# Side-chain changes in a nanobody against a YCII-related protein

The target is a YCII-related protein from the PX clade.

Target sequence: MSEEKHLYAIHCLDDQSCGKADGEPRGGSAKRMGNYPAHKEYQAATANPEDPRFINKVSAGPLVDEVDDYMIGSFFLVAATREEAQKFVDNDPFKKEGVWSTISLERYVSVVGVKPHSGNL

Starting nanobody, numbered sequentially: QVQLQESGGGLVQAGGSLRLSCAASGRISDILEMGWYRQAPGKERELVATIFIGGLPMYADSVRGRFTIARDNAKNTVYLQMNSLNPEDTAVYYCNALIETTDSKKYYIYWGQGTQVTVSS

Folding the sequences together gives this model.
């Protein structure tokens, strides 16, 4: 049974077919901007330990390109079972509304930083 | 126990400028994201601009290049510099923030009371 908690890296890339607005170095796709309020609400709810959707987020934030800080995706490092990590990403408004076109979920083993033998994981 | 207080709204002629401020006070551990929404008569509330704890801003397309968001972490305050205002910018502007309270496992979304911006032609 896969009830063990591990670190999972969730790497999400935005749909690049929308492209950037001409001349604007910052922001993100129109789809990301339009869905951000719902995404923010989901992220706040899942950070609350009393919410049934709670997940322990070790790290989270947008991914940006290196040229102009344009948002190209989202990254999450979570301490959870694989099933919990999968459900977390599947229920995000960014997935539901197609902001992310590519999502990978991989088990992460910390060599430096948070260790798998910690009582916290 | 967190309050957001907006200031700086008012009446301005088209082409003019205003600077909005929003100060957060209370039981704050971290402010993860802080920014501005607006609601014009007969319209839904929309995101205008926001800024993450790391300094990365996001702007709605309609204000990009005219509005600038900045935060002063020492004062728990966000500023919105609004230049080249036009009558379509007329709205109530609401401060909004994603805040971790001193209960370090809980993140909440807080709203200000709103400040009126009126741009005359």
């Amino acid at each position: 049974m896969s009830e063990e908690k591990h670190l999972y890296a969730i790497h999400c890339l935005d749909d690049q077919s929308c492209g950037k607005a001409d001349g604007e170095p910052r922001g993100g796709s129109a789809k990301r901007m339009g869905n951000y309020p719902a995404h923010k609400e989901y992220q706040a709810a899942t950070a609350n330990p009393e919410d049934p959707r709670f997940i322990n987020k070790v790290s989270a934030g947008p991914l940006v390109d290196e040229v102009d800080d344009y948002m190209i995706g989202s990254f999450f490092l979570v301490a959870a079972t694989r099933e919990e990590a999968q459900k977390f990403v599947d229920n995000d408004p960014f997935k539901k509304e197609g902001v992310w076109s590519t999502i990978s979920l991989e088990r992460y083993v910390s060599v430096v930083g948070v260790k798998p033998h910690s009582g916290n994981l | 126990q967190v309050q957001l207080q907006e200031s700086g709204g008012g009446l301005v002629q088209a082409g003019g400028s205003l600077r909005l401020s929003c100060a957060a006070s209370g039981r704050i551990s971290d402010i993860l994201e802080m920014g501005w929404y607006r609601q014009a008569p007969g319209k839904e509330r929309e995101l205008v601009a926001t800024i993450f704890i790391g300094g990365l801003p996001m702007y709605a397309d309609s204000v990009r290049g005219r509005f600038t968001i900045a935060r002063d972490n020492a004062k728990n305050t966000v500023y919105l510099q609004m230049n080249s205002l036009n009558p379509e910018d007329t709205a109530v502007y609401y401060c909004n923030a994603l805040i971790e309270t001193t209960d370090s496992k809980k993140y909440y979304i807080y709203w200000g009371q709103g400040t009126q911006v009126t741009v005359s032609s």

All structures here are computed, and each change's effect is inferred from those predictions rather than measured.

## CDR2 and CDR3 contacts

Binding with P57A is predicted to improve. The nanobody's Pro57, in CDR2, rests against the target's Arg26, whereas Ala57 forms a backbone-to-backbone hydrogen bond with neighbouring Gly27. Proline restricts the backbone and lacks an amide hydrogen, so removing it may let these loops meet more comfortably. This variant becomes the baseline.

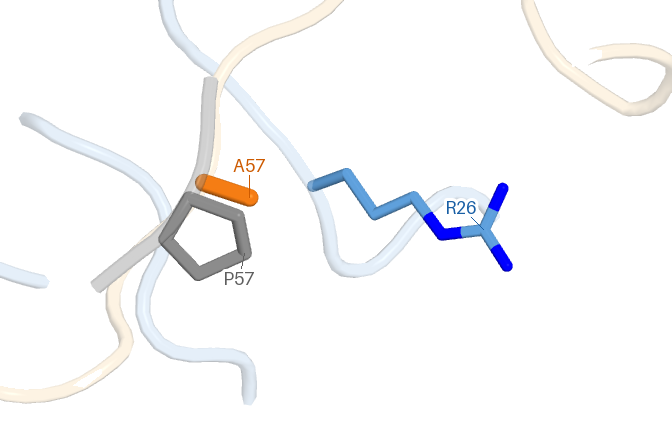
P57A beside the target's Arg26, with the old side chain gray, the new one orange and target residues blue. Here and below, any dashes link polar atoms that lie close in one sampled model; the text goes by what most predictions agree on, which may be fewer bonds.

Per the model, A57K with Y107L probably enhances recognition of the target. Lys57 gives up the backbone bond and only grazes the target's Arg26, Gly27 and Met71. In CDR3, Leu107 touches the target's Ala47, as tyrosine did. These contacts do not explain the gain, but both changes are carried forward.

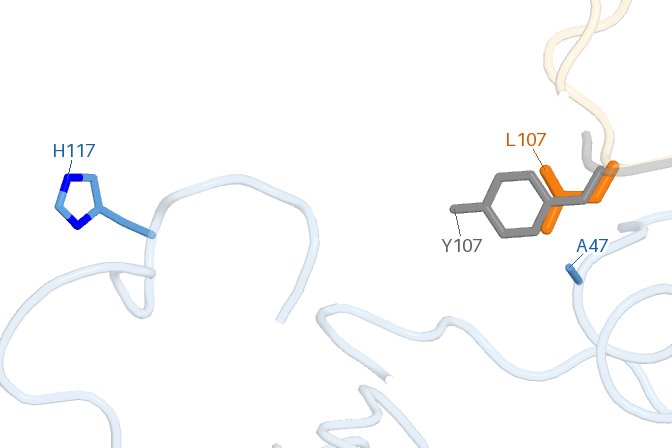
Y107L with the target's Ala47 and His117.

After M58Y and I109Y, predicted binding is greatly reduced. In the baseline, Met58 lies against the target's Met33, Tyr36 and Met71, while Ile109 covers its helical Lys40, Glu41 and Ala44. The variant cannot be placed reliably. Either rigid ring might crowd a site suited to an aliphatic side chain.

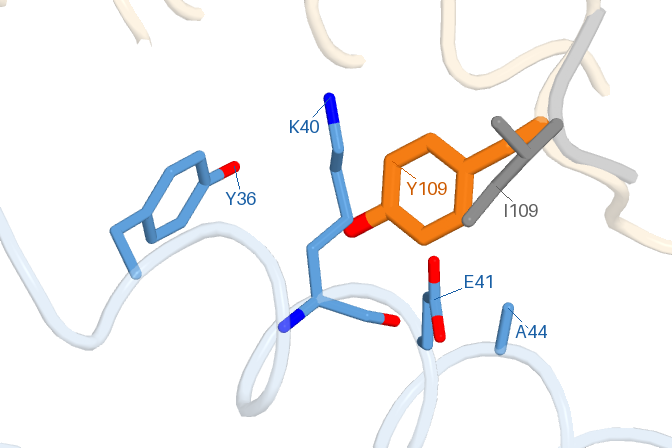
I109Y laid onto the earlier pose, with the target's Tyr36, Lys40, Glu41 and Ala44.

## Charged and hydrophobic patches

Predicted binding with E33D and K106I holds, and the baseline stays. In CDR1, Asp33 preserves glutamate's salt bridge to the target's Lys40 and adds a hydrogen bond to its Tyr36, although the nanobody's Tyr37 loses its bond to Lys40. Ile106 still meets the target's Asn48 and Pro49 but cannot keep lysine's salt bridge with Glu50.

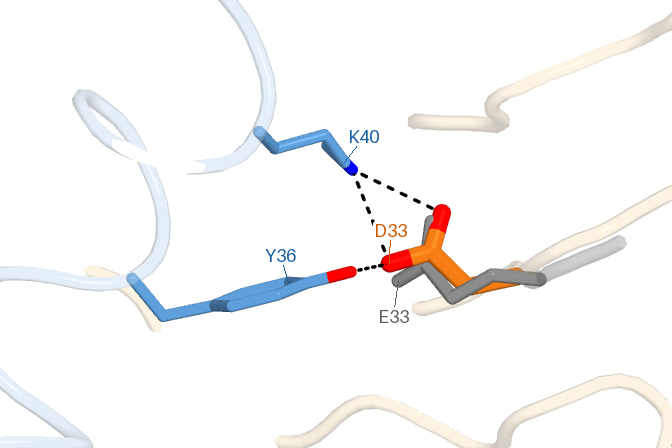
E33D with the target's Tyr36 and Lys40.

The model suggests that E33V with L56W severely impairs recognition, leaving no trustworthy arrangement of the complex. Valine removes the charge that pairs with the target's Lys40. Tryptophan adds considerable bulk where Leu56 fits against the target's Pro62, Val64, Asp69 and Met71. Either could be responsible.

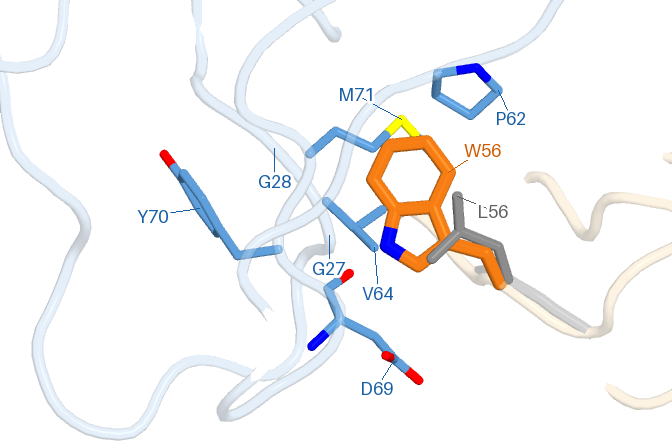
L56W laid onto the earlier pose, with target residues including Pro62, Val64, Asp69 and Met71.

After K106S, predicted binding is about the same, so the baseline is retained. Serine merely brushes the target's Ala47, Asn48 and Pro49, and the salt bridge to Glu50 disappears. That bridge appears dispensable, perhaps because water competes well for charges on a loop.

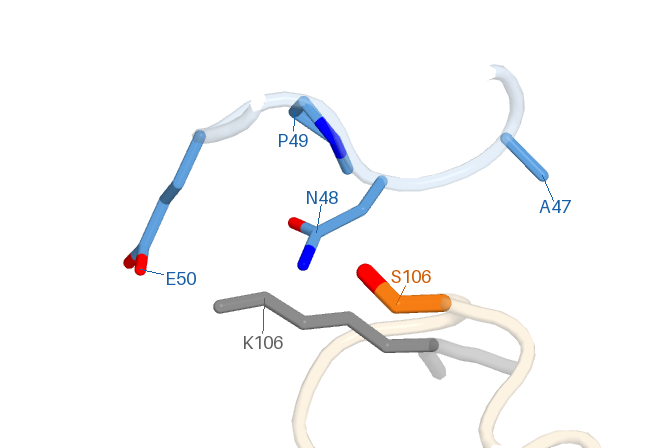
K106S with the target's Ala47, Asn48, Pro49 and Glu50.

Binding with F52K is predicted to worsen sharply. The Phe52 ring in CDR2 sits against the target's Tyr36 and Met71, and with lysine there the model finds no dependable placement. This isolated change suggests that the patch needs a broad nonpolar surface, which a slender, charged side chain cannot supply.

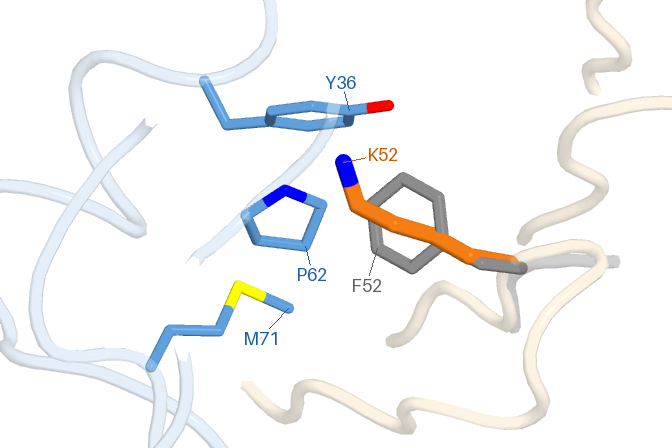
F52K laid onto the earlier pose, with the target's Tyr36, Pro62 and Met71.

## CDR3 along the target helix

Per the model, L107I with I109T probably weakens recognition greatly. Ile107 keeps the contact with the target's Ala47, but Thr109 only skims Ala44, abandoning Lys40 and Glu41. The nanobody's Tyr37 and Leu98 also lose hold of Lys40, and its Lys106 leaves Asn48, though its Glu33 gains a hydrogen bond to Tyr36. Lost coverage of the helix is a plausible cause.

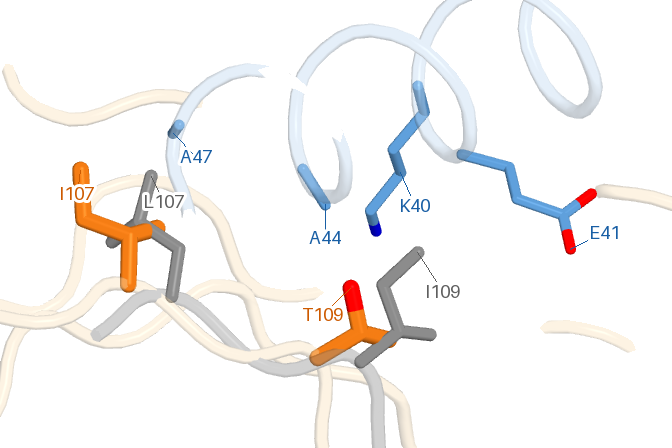
L107I and I109T with the target's Lys40, Glu41, Ala44 and Ala47.

After T102Y and L107Q, predicted binding is improved. Neither threonine nor tyrosine at 102 contacts the target consistently. Gln107 reaches the target's Ala44 as well as Ala47, while the nanobody's Lys106 loosens its contact with Glu50. Glutamine may suit this spot by laying its methylene groups against the alanines while its amide stays hydrated. Both changes enter the baseline.

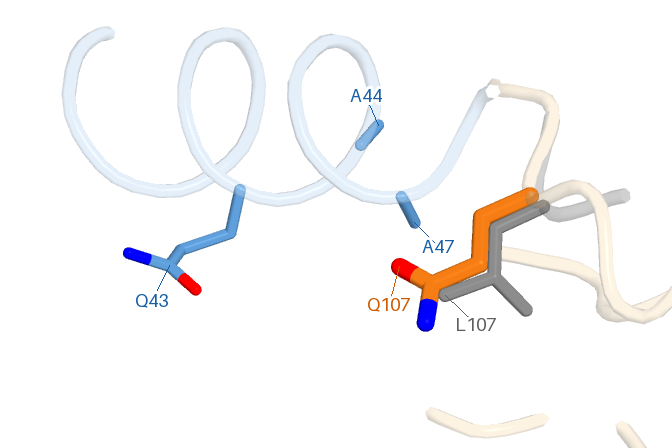
L107Q with the target's Gln43, Ala44 and Ala47.

Binding with I53E and Q107L is predicted to worsen. Position 53, in CDR2, has no lasting target contact before or after. Leu107 keeps the target's Ala47 and gains a backbone hydrogen bond to Asn48, but loses Ala44. The nanobody's Leu98 leaves the target's Lys40, and its Lys106 shifts from Pro49 toward Glu50.

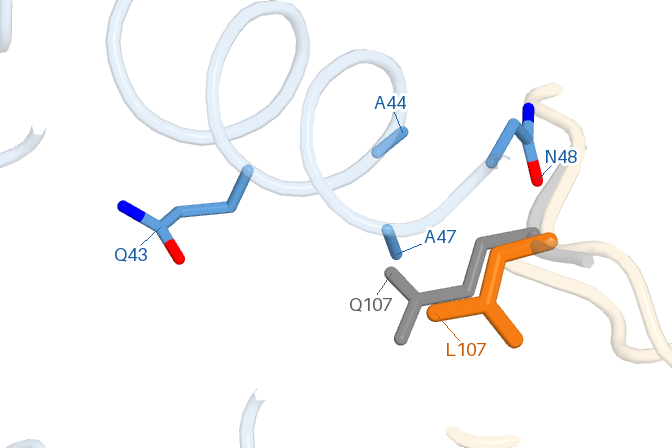
Q107L with the target's Gln43, Ala44, Ala47 and Asn48.

The model indicates that K105R with Q107L probably impairs recognition. Arg105, like lysine, only grazes the target's Ala47. Here Leu107 retains both Ala44 and Ala47 and adds the backbone bond to Asn48, so lost contacts do not explain the decline.

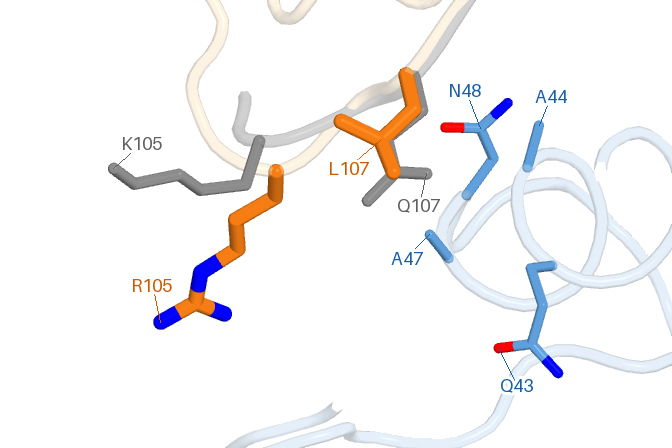
Q107L and K105R with the target's Gln43, Ala44, Ala47 and Asn48.

After D30L and Q107L, predicted binding is reduced. Position 30, in CDR1, makes no steady contact in either form. Leu107 again touches the target's two alanines and bonds to Asn48, while the nanobody's Lys106 loses the target's Pro49.

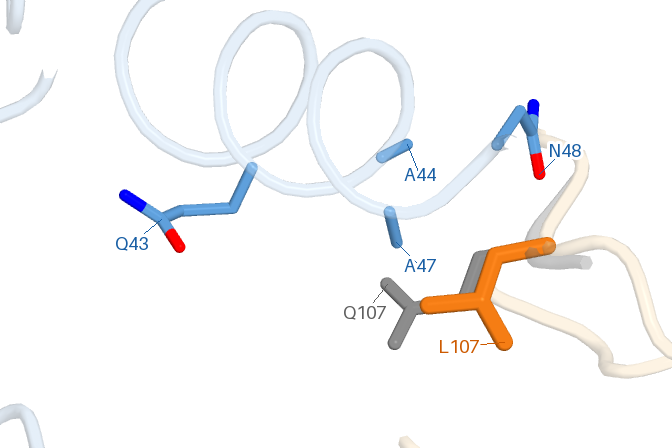
Q107L alongside the target's Gln43, Ala44, Ala47 and Asn48.

Binding with T101D and Q107L is predicted to worsen. Neither residue at 101 engages the target consistently. Leu107 bonds to the target's Asn48 and keeps Ala47 but not Ala44, and the nanobody's Leu98 leaves Lys40. Every return to leucine has accompanied a decline, each with a different partner change. This points to a preference for glutamine, although no variant tests it alone.

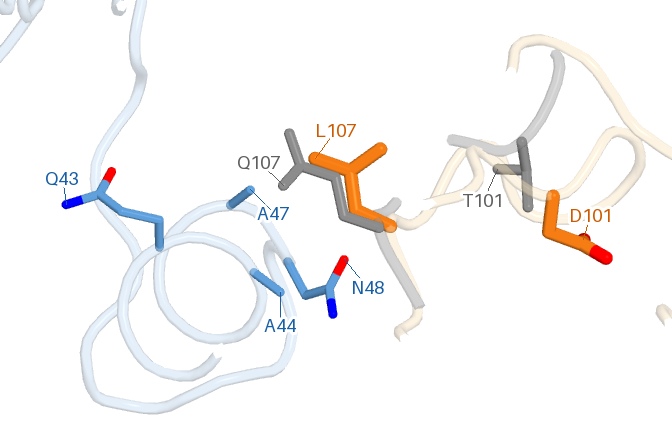
Q107L and T101D with the target's Gln43, Ala44, Ala47 and Asn48.

## Around the target's Met71 and Lys40

Per the model, F52A with L56F probably impairs recognition severely. Phe56 touches the same target residues as leucine, but Ala52 no longer reaches Tyr36 or Met71. The nanobody's Glu33 and Leu98 also lose packing against the target's Lys40, while CDR3 shifts toward Asn48 and Glu50. Given the F52K result, the missing ring is the likelier cause.

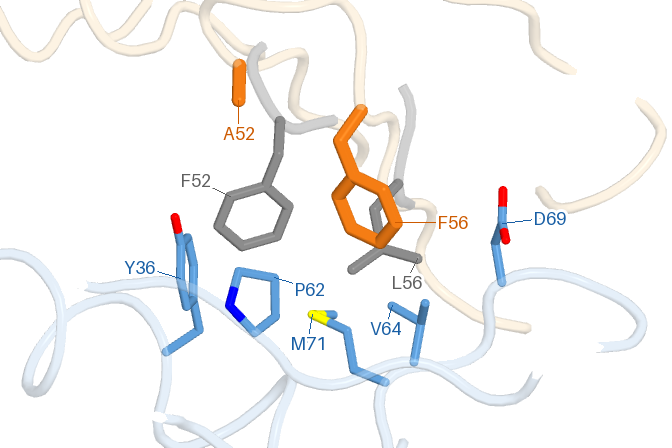
L56F and F52A with the target's Tyr36, Pro62, Val64, Asp69 and Met71.

After F52R and I109H, predicted binding is greatly reduced, and the nanobody's position becomes uncertain. Arginine replaces the ring against the target's Tyr36 and Met71 with a charge, while histidine replaces the hydrocarbon covering Lys40, Glu41 and Ala44. Both substitutions make nonpolar contacts more polar, and their effects cannot be separated.

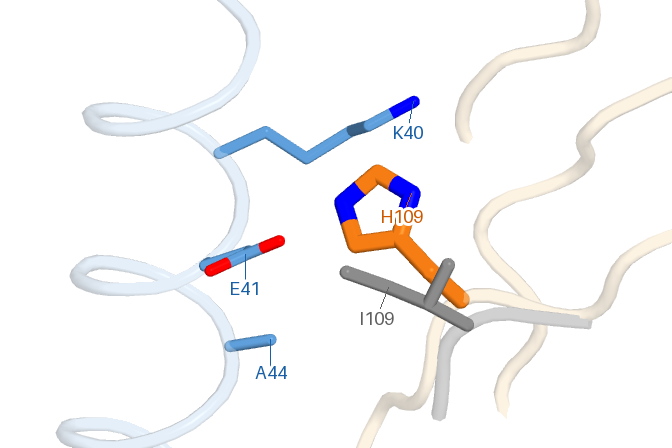
I109H laid onto the earlier pose, with the target's Lys40, Glu41 and Ala44.

Binding with L56I and L98M is predicted to worsen. Ile56, branching closer to the backbone, keeps the target's Val64, Asp69 and Met71 but loses Pro62. Met98 in CDR3 touches Ala44 in addition to Lys40. However, the nanobody's Tyr37 loses its bond to Lys40, its Gln107 leaves Ala44 and its Lys106 leaves Asn48. Side-chain shape may matter even when hydrophobicity is conserved.

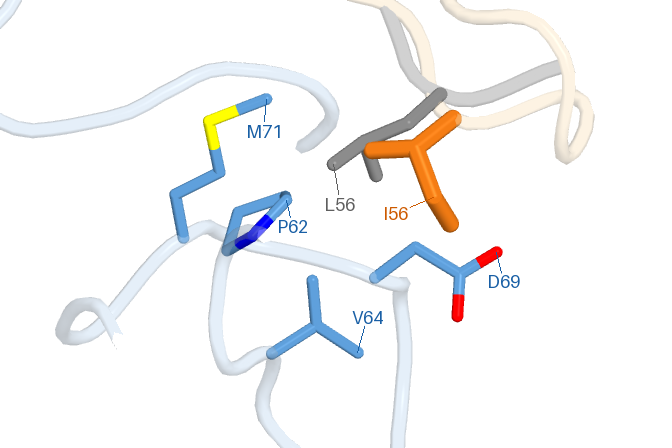
L56I with the target's Pro62, Val64, Asp69 and Met71.

The model suggests that L56Y with Y59M greatly impairs recognition. Tyr56 hydrogen-bonds to the backbone of the target's Asp69 and Met71 but loses Pro62. Met59 gives up tyrosine's contact with the target's Pro25 and only brushes Met33, while the nanobody's Lys106 moves against Glu50. The new hydrogen bonds apparently cannot make up for the lost packing.

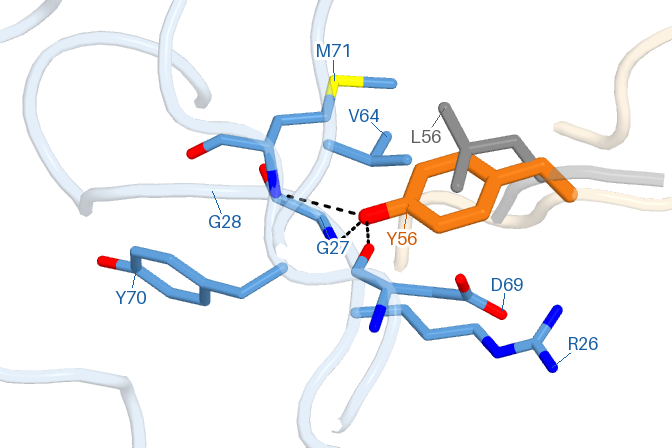
L56Y with target residues including Val64, Asp69, Tyr70 and Met71.

## What the target favors

The best design is the baseline established by T102Y and L107Q. It differs from the start by P57K, T102Y and Y107Q and is predicted to bind far better, although its modelled interface is only moderately certain.

Final nanobody: QVQLQESGGGLVQAGGSLRLSCAASGRISDILEMGWYRQAPGKERELVATIFIGGLKMYADSVRGRFTIARDNAKNTVYLQMNSLNPEDTAVYYCNALIETYDSKKQYIYWGQGTQVTVSS

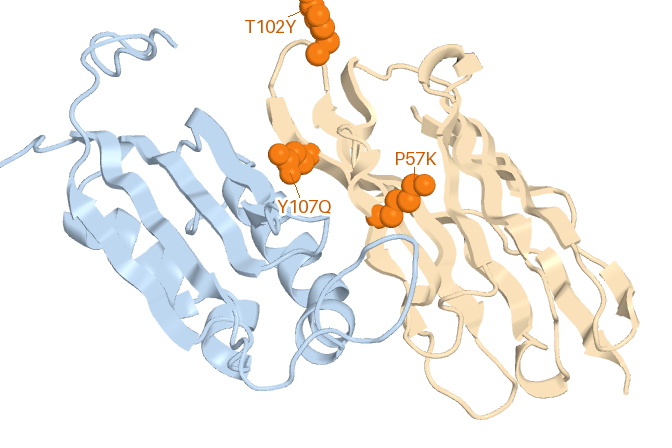
The final complex, with the target pale blue, the nanobody pale orange and side chains that differ from the start as orange spheres.

The predictions favor a nonpolar CDR2 surface around the target's Tyr36 and Met71. The clearest requirement is at nanobody position 52, where phenylalanine is preferred and every charged or small replacement accompanies a large predicted loss. Leu56 and Met58 complete this surface. Variants with rings at either position, or isoleucine at 56, fare worse, though always with a second change.

Along the target helix, the predictions favor an acid at nanobody position 33 to pair with Lys40, supported by hydrogen bonds from the nanobody's Tyr37 and Asn96 and packing from its Leu98. They also lean toward aliphatic Ile109 over polar or aromatic residues, and toward Gln107 over leucine beside the target's Ala44 and Ala47.

Nanobody position 57 appears better without proline, while 106 tolerates losing its charge. Overall, the predictions favor preserving close nonpolar contacts and the interactions around the target's Lys40, and avoiding changes that trade them for extra hydrogen bonds.